# Mutational analysis of a nanobody against a polyketide cyclase family protein

A site built largely from methionine, small aliphatic residues and glycine offers few side chains that can form hydrogen bonds. A binder must recognize it mainly by matching its nonpolar shape and pairing with exposed backbone groups. The target here, an Actinomycetes protein of the polyketide cyclase / dehydrase and lipid transport family, presents such a site across strands, loops and a helix. All structures and outcomes below are computed rather than measured, and real binding may differ.

Target sequence: MAHVDVSQEIGANQEDTWKVFSDLNSFEKWLTIHDKWYGEPPTDLTVGSTFTEQATIMGMSNKIDWVVEEFNAPSNMKISGKGLAGAQITFDLSVDPVSDTTSTASIVADFTGQMVVGAIGAAIERASDKECKASLEKLNELVS

Starting nanobody (VHH): EVQLVESGGGLVQAGGSLRLSCVASGIDIGDTLMAWYRQPPGNERDWVATIYESEVLNADSVKGRFTVSRDNAKNTLYLQMNSLEPEDTATYYCWDNENEIWGQGTLVTVSS

In silico complex, binder last:
Amino acid sequence: MAHVDVSQEIGANQEDTWKVFSDLNSFEKWLTIHDKWYGEPPTDLTVGSTFTEQATIMGMSNKIDWVVEEFNAPSNMKISGKGLAGAQITFDLSVDPVSDTTSTASIVADFTGQMVVGAIGAAIERASDKECKASLEKLNELVS
Amino acid sequence: EVQLVESGGGLVQAGGSLRLSCVASGIDIGDTLMAWYRQPPGNERDWVATIYESEVLNADSVKGRFTVSRDNAKNTLYLQMNSLEPEDTATYYCWDNENEIWGQGTLVTVSS
């Protein structure tokens, strides 16, 4: 099992941060692993919404069919899908209020499957941690 | 300074075998995650297999037919391809995760 839990203070309030963080069309501007969407991603998200992404980690491109598992605007969205070698992936994108002009954005990611438990799994975890941190930095630059 | 050079590609009959090599310089392949990818004509580059330390992962499409290995003394990564099918026709690349570099590729053509 691999686990990533990263957070960063954002120079925008919860609502303004959430509008970008939950907008699938914005991912190309801040999410470093994002390559493209297959087709047009939905703009009105709810539990059960689906969308298909090509994402790359460590040079490994993945076609991921995402399903929204939780959607609690303006606080969090949790999505799940299957990645490389059948690994189950979840991403929980959340925003916590801090002040009228600041918030905390967080990404919690879990990767489970028989192939995510050894040295390769540890490498995936380190790479994912790096990418998520870089992505939150870009999110802050985008919304601040 | 880091270079990856693939070789061993060629034309082979369906059901045949080939062994690809990737010779690395400027790194120690025993210390990094290495992978094989392939790009079929007119298509995107697809992951084939990954090796790190003693662990190997294979894509489902090649499982049981392809074997990844390495010789640390020769700093060489291998891909043994057995029971080749026309769908395996592609340019094969090795990948070094630490430096994020590709080799130049070696073409494998499987005739029916």
């Amino acid at each position: 099992m691999a686990h990533v839990d990263v957070s960063q203070e954002i120079g925008a309030n919860q609502e303004d941060t959430w509008k970008v963080f939950s907008d699938l069309n914005s991912f190309e501007k801040w999410l470093t692993i994002h390559d493209k969407w297959y087709g047009e991603p939905p703009t009105d998200l709810t539990v059960g919404s689906t969308f298909t992404e090509q994402a790359t980690i460590m040079g490994m491109s993945n076609k991921i069919d995402w399903v929204v598992e939780e959607f609690n605007a303006p606080s969090n969205m949790k999505i799940s899908g299957k990645g490389l070698a059948g690994a189950q992936i979840t991403f929980d994108l959340s925003v916590d209020p801090v002040s009228d002009t600041t918030s905390t954005a967080s990404i919690v990611a879990d990767f489970t499957g028989q192939m995510v438990v050894g040295a390769i799994g540890a490498a995936i975890e380190r790479a994912s941690d790096k990418e998520c941190k870089a992505s939150l930095e870009k999110l802050n630059e985008l919304v601040s | 300074e880091v270079q990856l050079v693939e070789s061993g590609g060629g034309l082979v009959q369906a059901g045949g075998s080939l062994r690809l090599s990737c010779v690395a310089s400027g790194i120690d392949i025993g210390d990094t995650l290495m992978a094989w990818y392939r790009q079929p004509p007119g298509n995107e580059r697809d992951w084939v297999a990954t090796i790190y330390e003693s662990e190997v992962l294979n894509a489902d499409s090649v499982k049981g037919r392809f074997t990844v290995s390495r010789d640390n003394a020769k700093n060489t990564l291998y891909l043994q391809m057995n029971s080749l099918e026309p769908e395996d026709t592609a340019t094969y690349y090795c990948w070094d995760n630490e430096n994020e570099i590709w080799g130049q590729g070696t073409l494998v053509t499987v005739s029916s």

Numbering is sequential along each chain and follows no antibody convention. The starting nanobody covers two main patches. Its L33 (CDR1), W95 and N97 (CDR3), with framework Y37 and W47, surround the target's M58, G59 and M60. Its CDR2 residues Y52, E53, E55 and L57 meet the region around the target's helical A119 and I120. Binder E44 also forms a salt bridge with target K36. Each mutant is made from, and compared with, the best design so far, called the incumbent.

## E55L+N97K

E55L+N97K is predicted to weaken binding. In the incumbent, binder E55 hydrogen-bonds to the backbone of target A119 and I120, while binder N97 lies against target M58. Leucine cannot make those bonds, and lysine brings a charge toward a nonpolar residue. Either could be responsible, but the mutant cannot be placed reliably on the target.

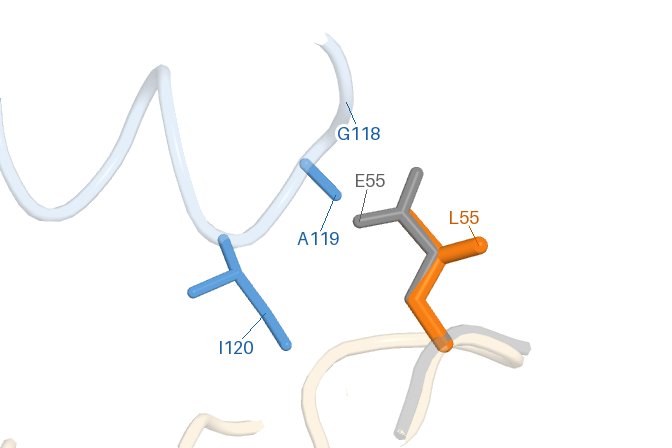
E55L is overlaid on the earlier pose beside target G118, A119 and I120, with the old side chain gray, the new one orange and the target blue. Dashes in these pictures mark polar contacts in a single prediction; the text counts only contacts that most of the models share.

## L57F+N97R

L57F+N97R is computed to be unfavorable. Binder L57 originally touches target M115 and I120, where a rigid ring may fit less well, and arginine would again put a long cation near target M58. Both explanations are tentative because the mutant's binding mode is uncertain.

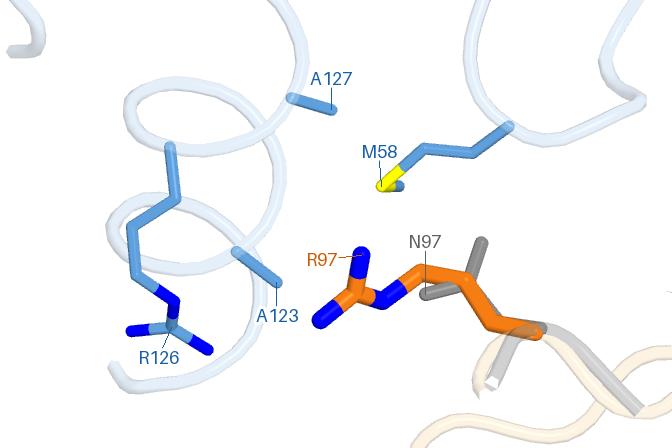
N97R is superimposed on the earlier pose, with target M58, A123, R126 and A127.

## E55Q+L57F+W95M

The triple mutant E55Q+L57F+W95M is predicted to be damaging. It removes the charge facing the target backbone at A119 and I120, enlarges the side chain beside target M115, and discards the indole that hydrogen-bonds to the backbone of target M58. No dependable complex emerges, and the three effects cannot be separated.

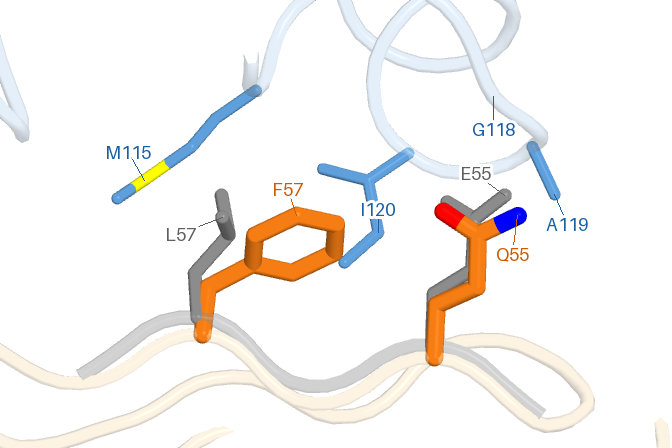
E55Q and L57F are laid onto the earlier pose near target M115, G118, A119 and I120.

## Y52F+W95Y

Y52F+W95Y is predicted to weaken binding. Binder Y52 rests against target A119, I120 and A123, and binder W95 against target M58 and G59. Both positions remain aromatic, yet the mutant's orientation is unresolved, which suggests that keeping the rings is not sufficient.

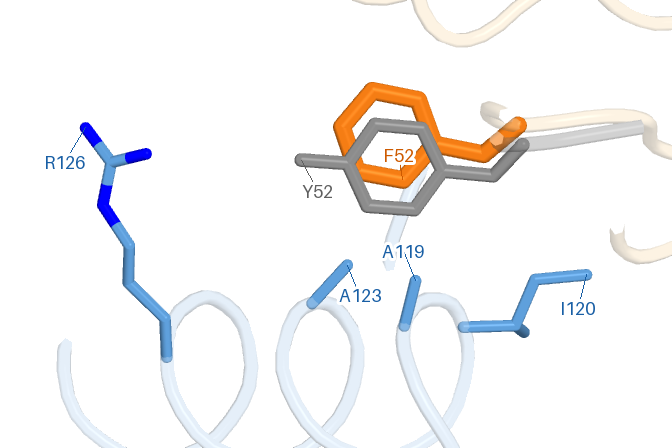
Y52F is shown with target A119, I120, A123 and R126.

## L33F+E53T

The combination L33F+E53T is computed to be unfavorable. Binder L33 contacts target M58, and binder E53 contacts target A119. The shorter threonine may not reach its partner, or the phenyl ring may sit awkwardly, but there are no trustworthy new contacts to decide between them.

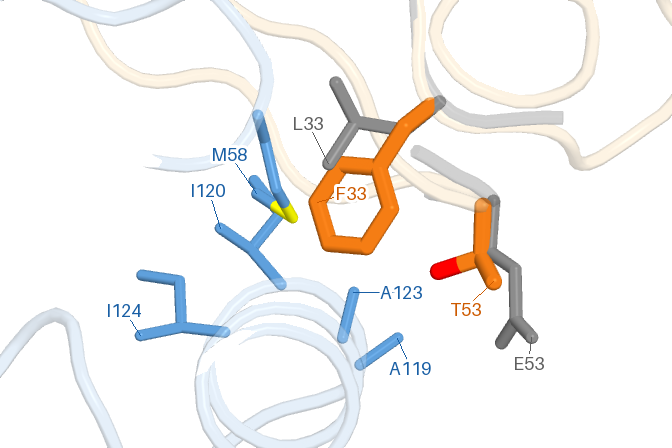
L33F and E53T are overlaid on the earlier pose, with target M58, A119, I120, A123 and I124.

## Y52L+S54E+E55D

Y52L+S54E+E55D is predicted to be tolerated, with essentially no change, and the incumbent stays. Binder L52 retains target A119 and I120 but gives up A123. Binder D55 keeps the backbone hydrogen bond to target A119 while losing that to I120, and position 54 has no persistent contact before or after. Binder W95 also loses its bond to target M58. Smaller side chains thus appear adequate beside the helix.

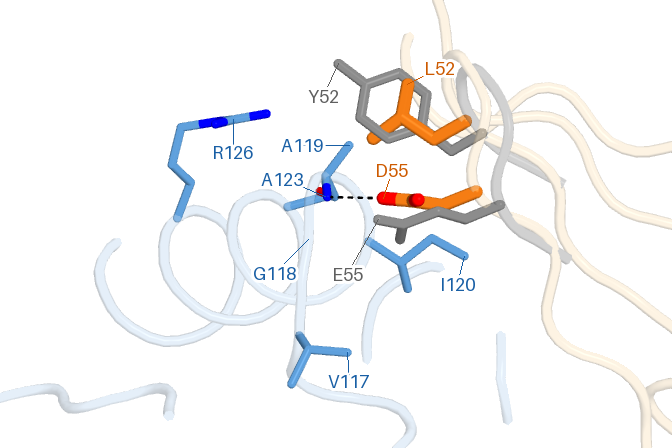
E55D and Y52L appear beside target V117 to I120, A123 and R126.

## E53F+L57W

E53F+L57W is predicted to be damaging. Large aromatics replace the binder residues that touch target A119, M115 and I120. Crowding is a plausible cause, although the mutant settles into no clear arrangement that would show it.

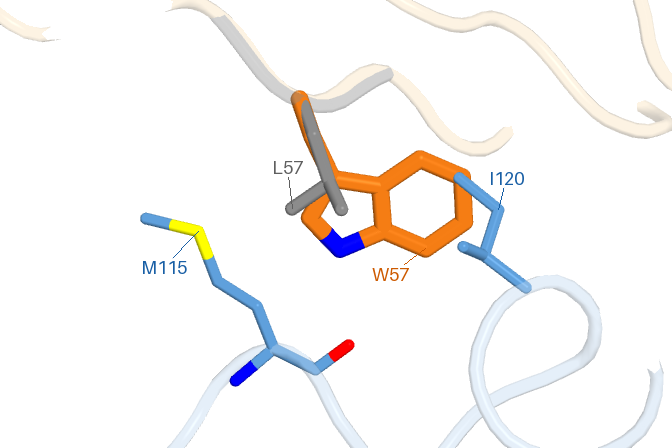
L57W is superimposed on the earlier pose next to target M115 and I120.

## T50N+Y52F+L57V

Weaker binding is predicted for T50N+Y52F+L57V. Binder T50 only grazes target M60 and I120, and asparagine would bring a more polar group to that nonpolar spot. Valine shortens the reach toward target M115, while binder position 52 loses its hydroxyl. With the resulting geometry in doubt, no single mutation can be blamed.

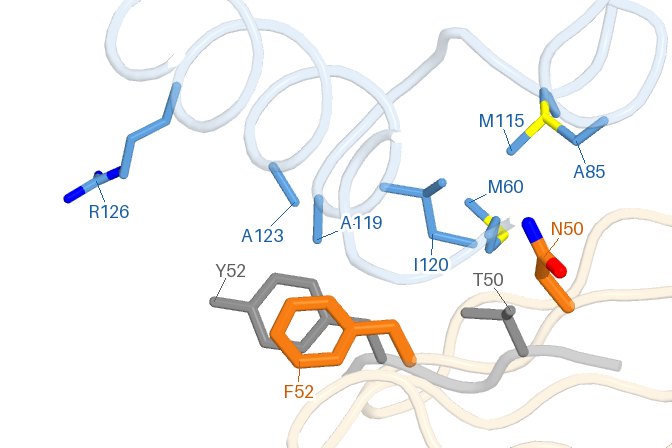
Y52F and T50N are shown among target residues including M60, A119, I120 and A123.

## L33Y+N97Y

L33Y+N97Y is predicted to strengthen binding and becomes the incumbent. Both tyrosines preserve their predecessors' contact with target M58, and binder Y33 additionally reaches target A123. Aromatic rings associate well with the polarizable sulfur of methionine. This may outweigh two losses elsewhere: binder Y37 no longer leans on target M60, and binder W95 loses its hydrogen bond to target M58. The credit belongs to the pair, since neither mutation is tested alone.

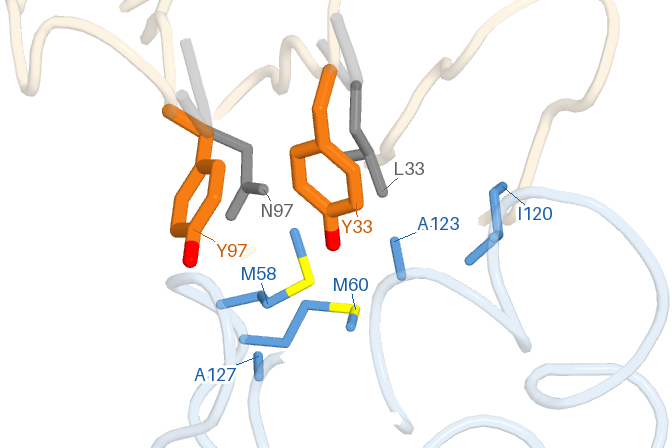
L33Y and N97Y are shown with target M58, M60, I120, A123 and A127.

## Y52L+S54G+E55D

Y52L+S54G+E55D is computed to be favorable, and all three mutations are carried forward. Binder L52 again keeps target A119 and I120 while releasing A123, and binder D55 bonds to the backbone of A119 but no longer to that of I120. Binder L57 gains contact with target I120.

The earlier, neutral version had glutamate at position 54 and lacked the two new tyrosines. Glycine makes no lasting contact, so it may act by easing the CDR2 turn or avoiding extra negative charge, but the changed background could equally explain the difference.

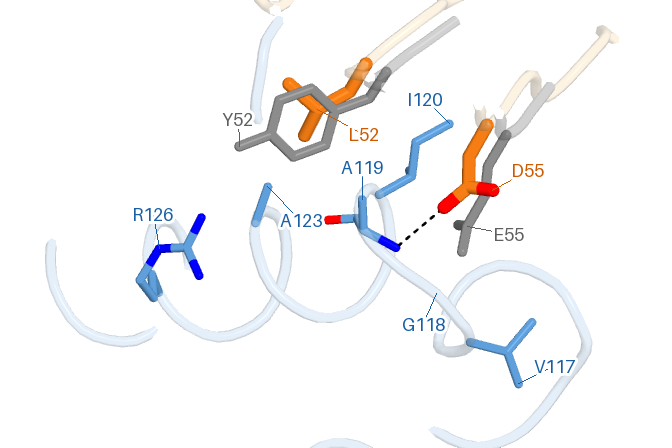
E55D and Y52L are drawn against target V117 to I120, A123 and R126.

## L57I+W95A

L57I+W95A is predicted to be advantageous and replaces the incumbent. Binder L57 by now touches target A85, M115 and I120, and isoleucine adds target L84. Alanine at position 95 gives up the tryptophan's contacts with target M58 and G59, while binder W47 takes over from Y37 in packing against G59. The branching of isoleucine may suit this nonpolar patch, and the indole may be dispensable once tyrosines flank M58.

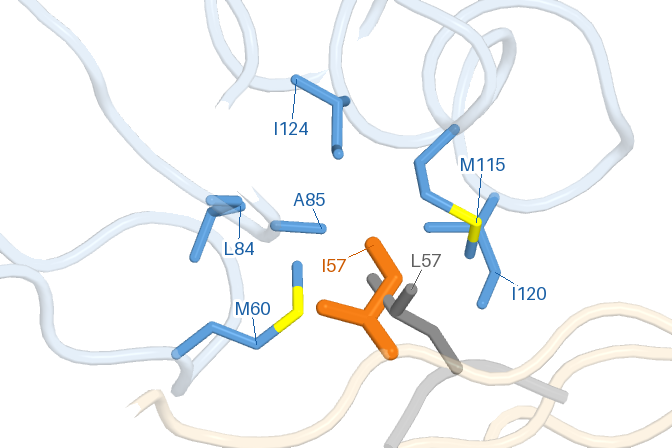
L57I is shown with target M60, L84, A85, M115, I120 and I124.

## Y33W+V56T

Y33W+V56T is computed to be unfavorable. In the incumbent, binder Y33 both touches target M58 and hydrogen-bonds to its backbone. Tryptophan spreads farther, onto target M60 and A123, but loses that bond. Binder position 56 only brushes target I120 in either form, so the missing hydroxyl is the likelier cause.

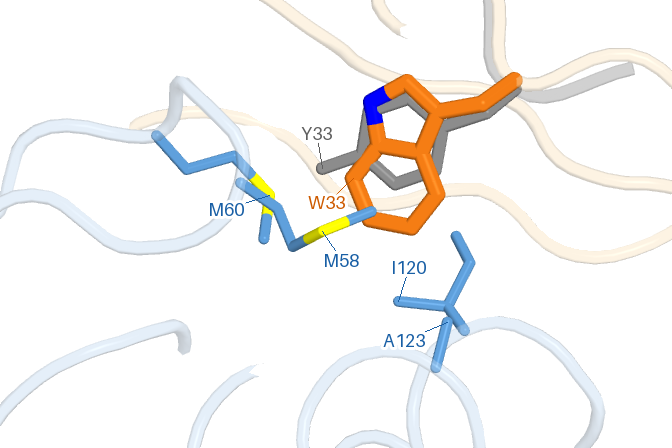
Y33W is drawn beside target M58, M60, I120 and A123.

## L52F+Y97G

L52F+Y97G is predicted to weaken binding greatly. Glycine removes the ring that covers target M58 and G59 and may loosen CDR3, while phenylalanine adds bulk against target A119 and I120. The mutant has no well-defined placement. Because position 52 has already accommodated a tyrosine, the loss of binder Y97 is the stronger suspect.

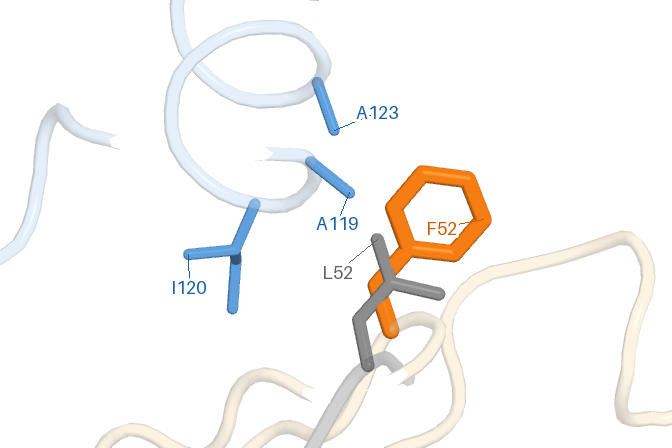
L52F is shown with target A119, I120 and A123.

## Y33F+I57L+A95W

Y33F+I57L+A95W is predicted to be severely damaging. Binder F33 touches target M58 and M60 but cannot hydrogen-bond to the backbone. Binder L57 exchanges target L84 for Q114, and the restored W95 meets target G59 as binder W47 loses it. A new hydrogen bond from binder K63 to target Q114 does not compensate. This mutant both reverses a favorable pair and deletes the hydroxyl at position 33, and each change may contribute.

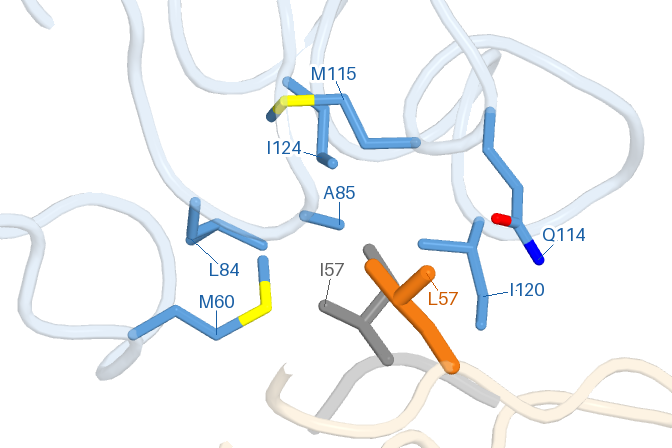
I57L appears among target residues including L84, A85, Q114, M115 and I120.

## Y33W+E53D+Y97S

The mutant Y33W+E53D+Y97S is computed to be strongly unfavorable. It replaces both tyrosines around target M58 and shortens the side chain that touches target A119. Its contacts cannot be assigned with confidence, but the outcome agrees with the other mutants that remove either of these tyrosines.

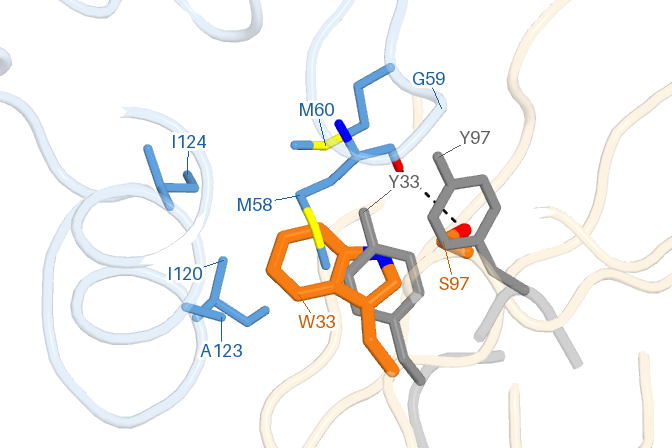
Y33W and Y97S are laid onto the earlier pose, with target M58 to M60, I120, A123 and I124.

## G30E+T32L+V56T

G30E+T32L+V56T is predicted to strengthen binding and is retained. Binder positions 30 and 32 make no sustained contact before or after, and T56, like valine, only skims target I120. The contacts do not explain the gain, though an indirect effect on CDR1 conformation is possible. The presence of V56T here supports the inference that Y33W was the liability in Y33W+V56T.

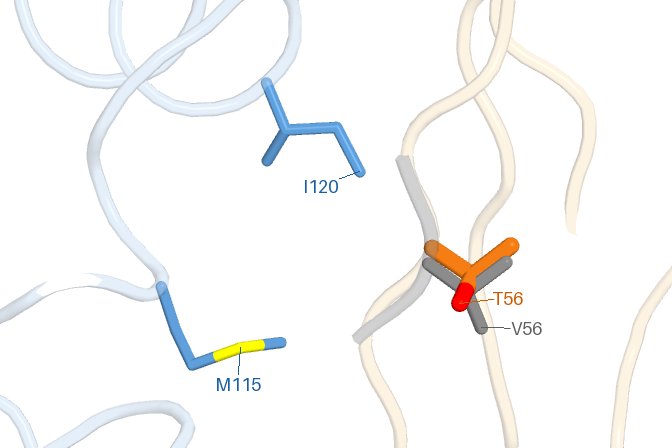
V56T is shown near target M115 and I120.

## The final design

The best design overall is the last incumbent: EVQLVESGGGLVQAGGSLRLSCVASGIDIEDLYMAWYRQPPGNERDWVATILEGDTINADSVKGRFTVSRDNAKNTLYLQMNSLEPEDTATYYCADYENEIWGQGTLVTVSS

It carries G30E+T32L+L33Y+Y52L+S54G+E55D+V56T+L57I+W95A+N97Y. It is computed to be far more favorable than the starting nanobody, and its interface is predicted with confidence.

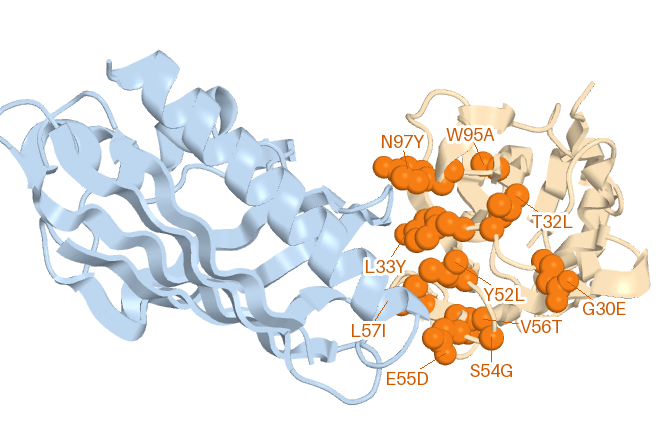
The whole final complex is shown with the target pale blue, the binder pale orange and the side chains that differ from the start as orange spheres.

## What the target wants from a binder

Around target M58, G59 and M60, the predictions favor rings that also carry a hydrogen-bonding group. Binder Y33 and Y97 both lie against M58, with Y33 bonding to its backbone and Y97 joining Y37 in bonding to the backbone of target G59. Binder W47 and T50 cover target M60. With the tyrosines present, position 95 can be as small as alanine.

Near the helix, the predictions favor compact side chains. Binder L52 meets target A119 and I120, binder E53 touches A119, and a carboxylate at position 55 bonds to the A119 backbone. Isoleucine at position 57 spans target L84, A85 and I120.

The predictions disfavor mutants that replace binder Y33 or Y97, put a cation at position 97, remove the carboxylate at 55, or introduce phenylalanine at 52 or an aromatic at 57. These preferences are inferred from combined mutations, but together they point to close nonpolar packing anchored by hydrogen bonds to the target's backbone.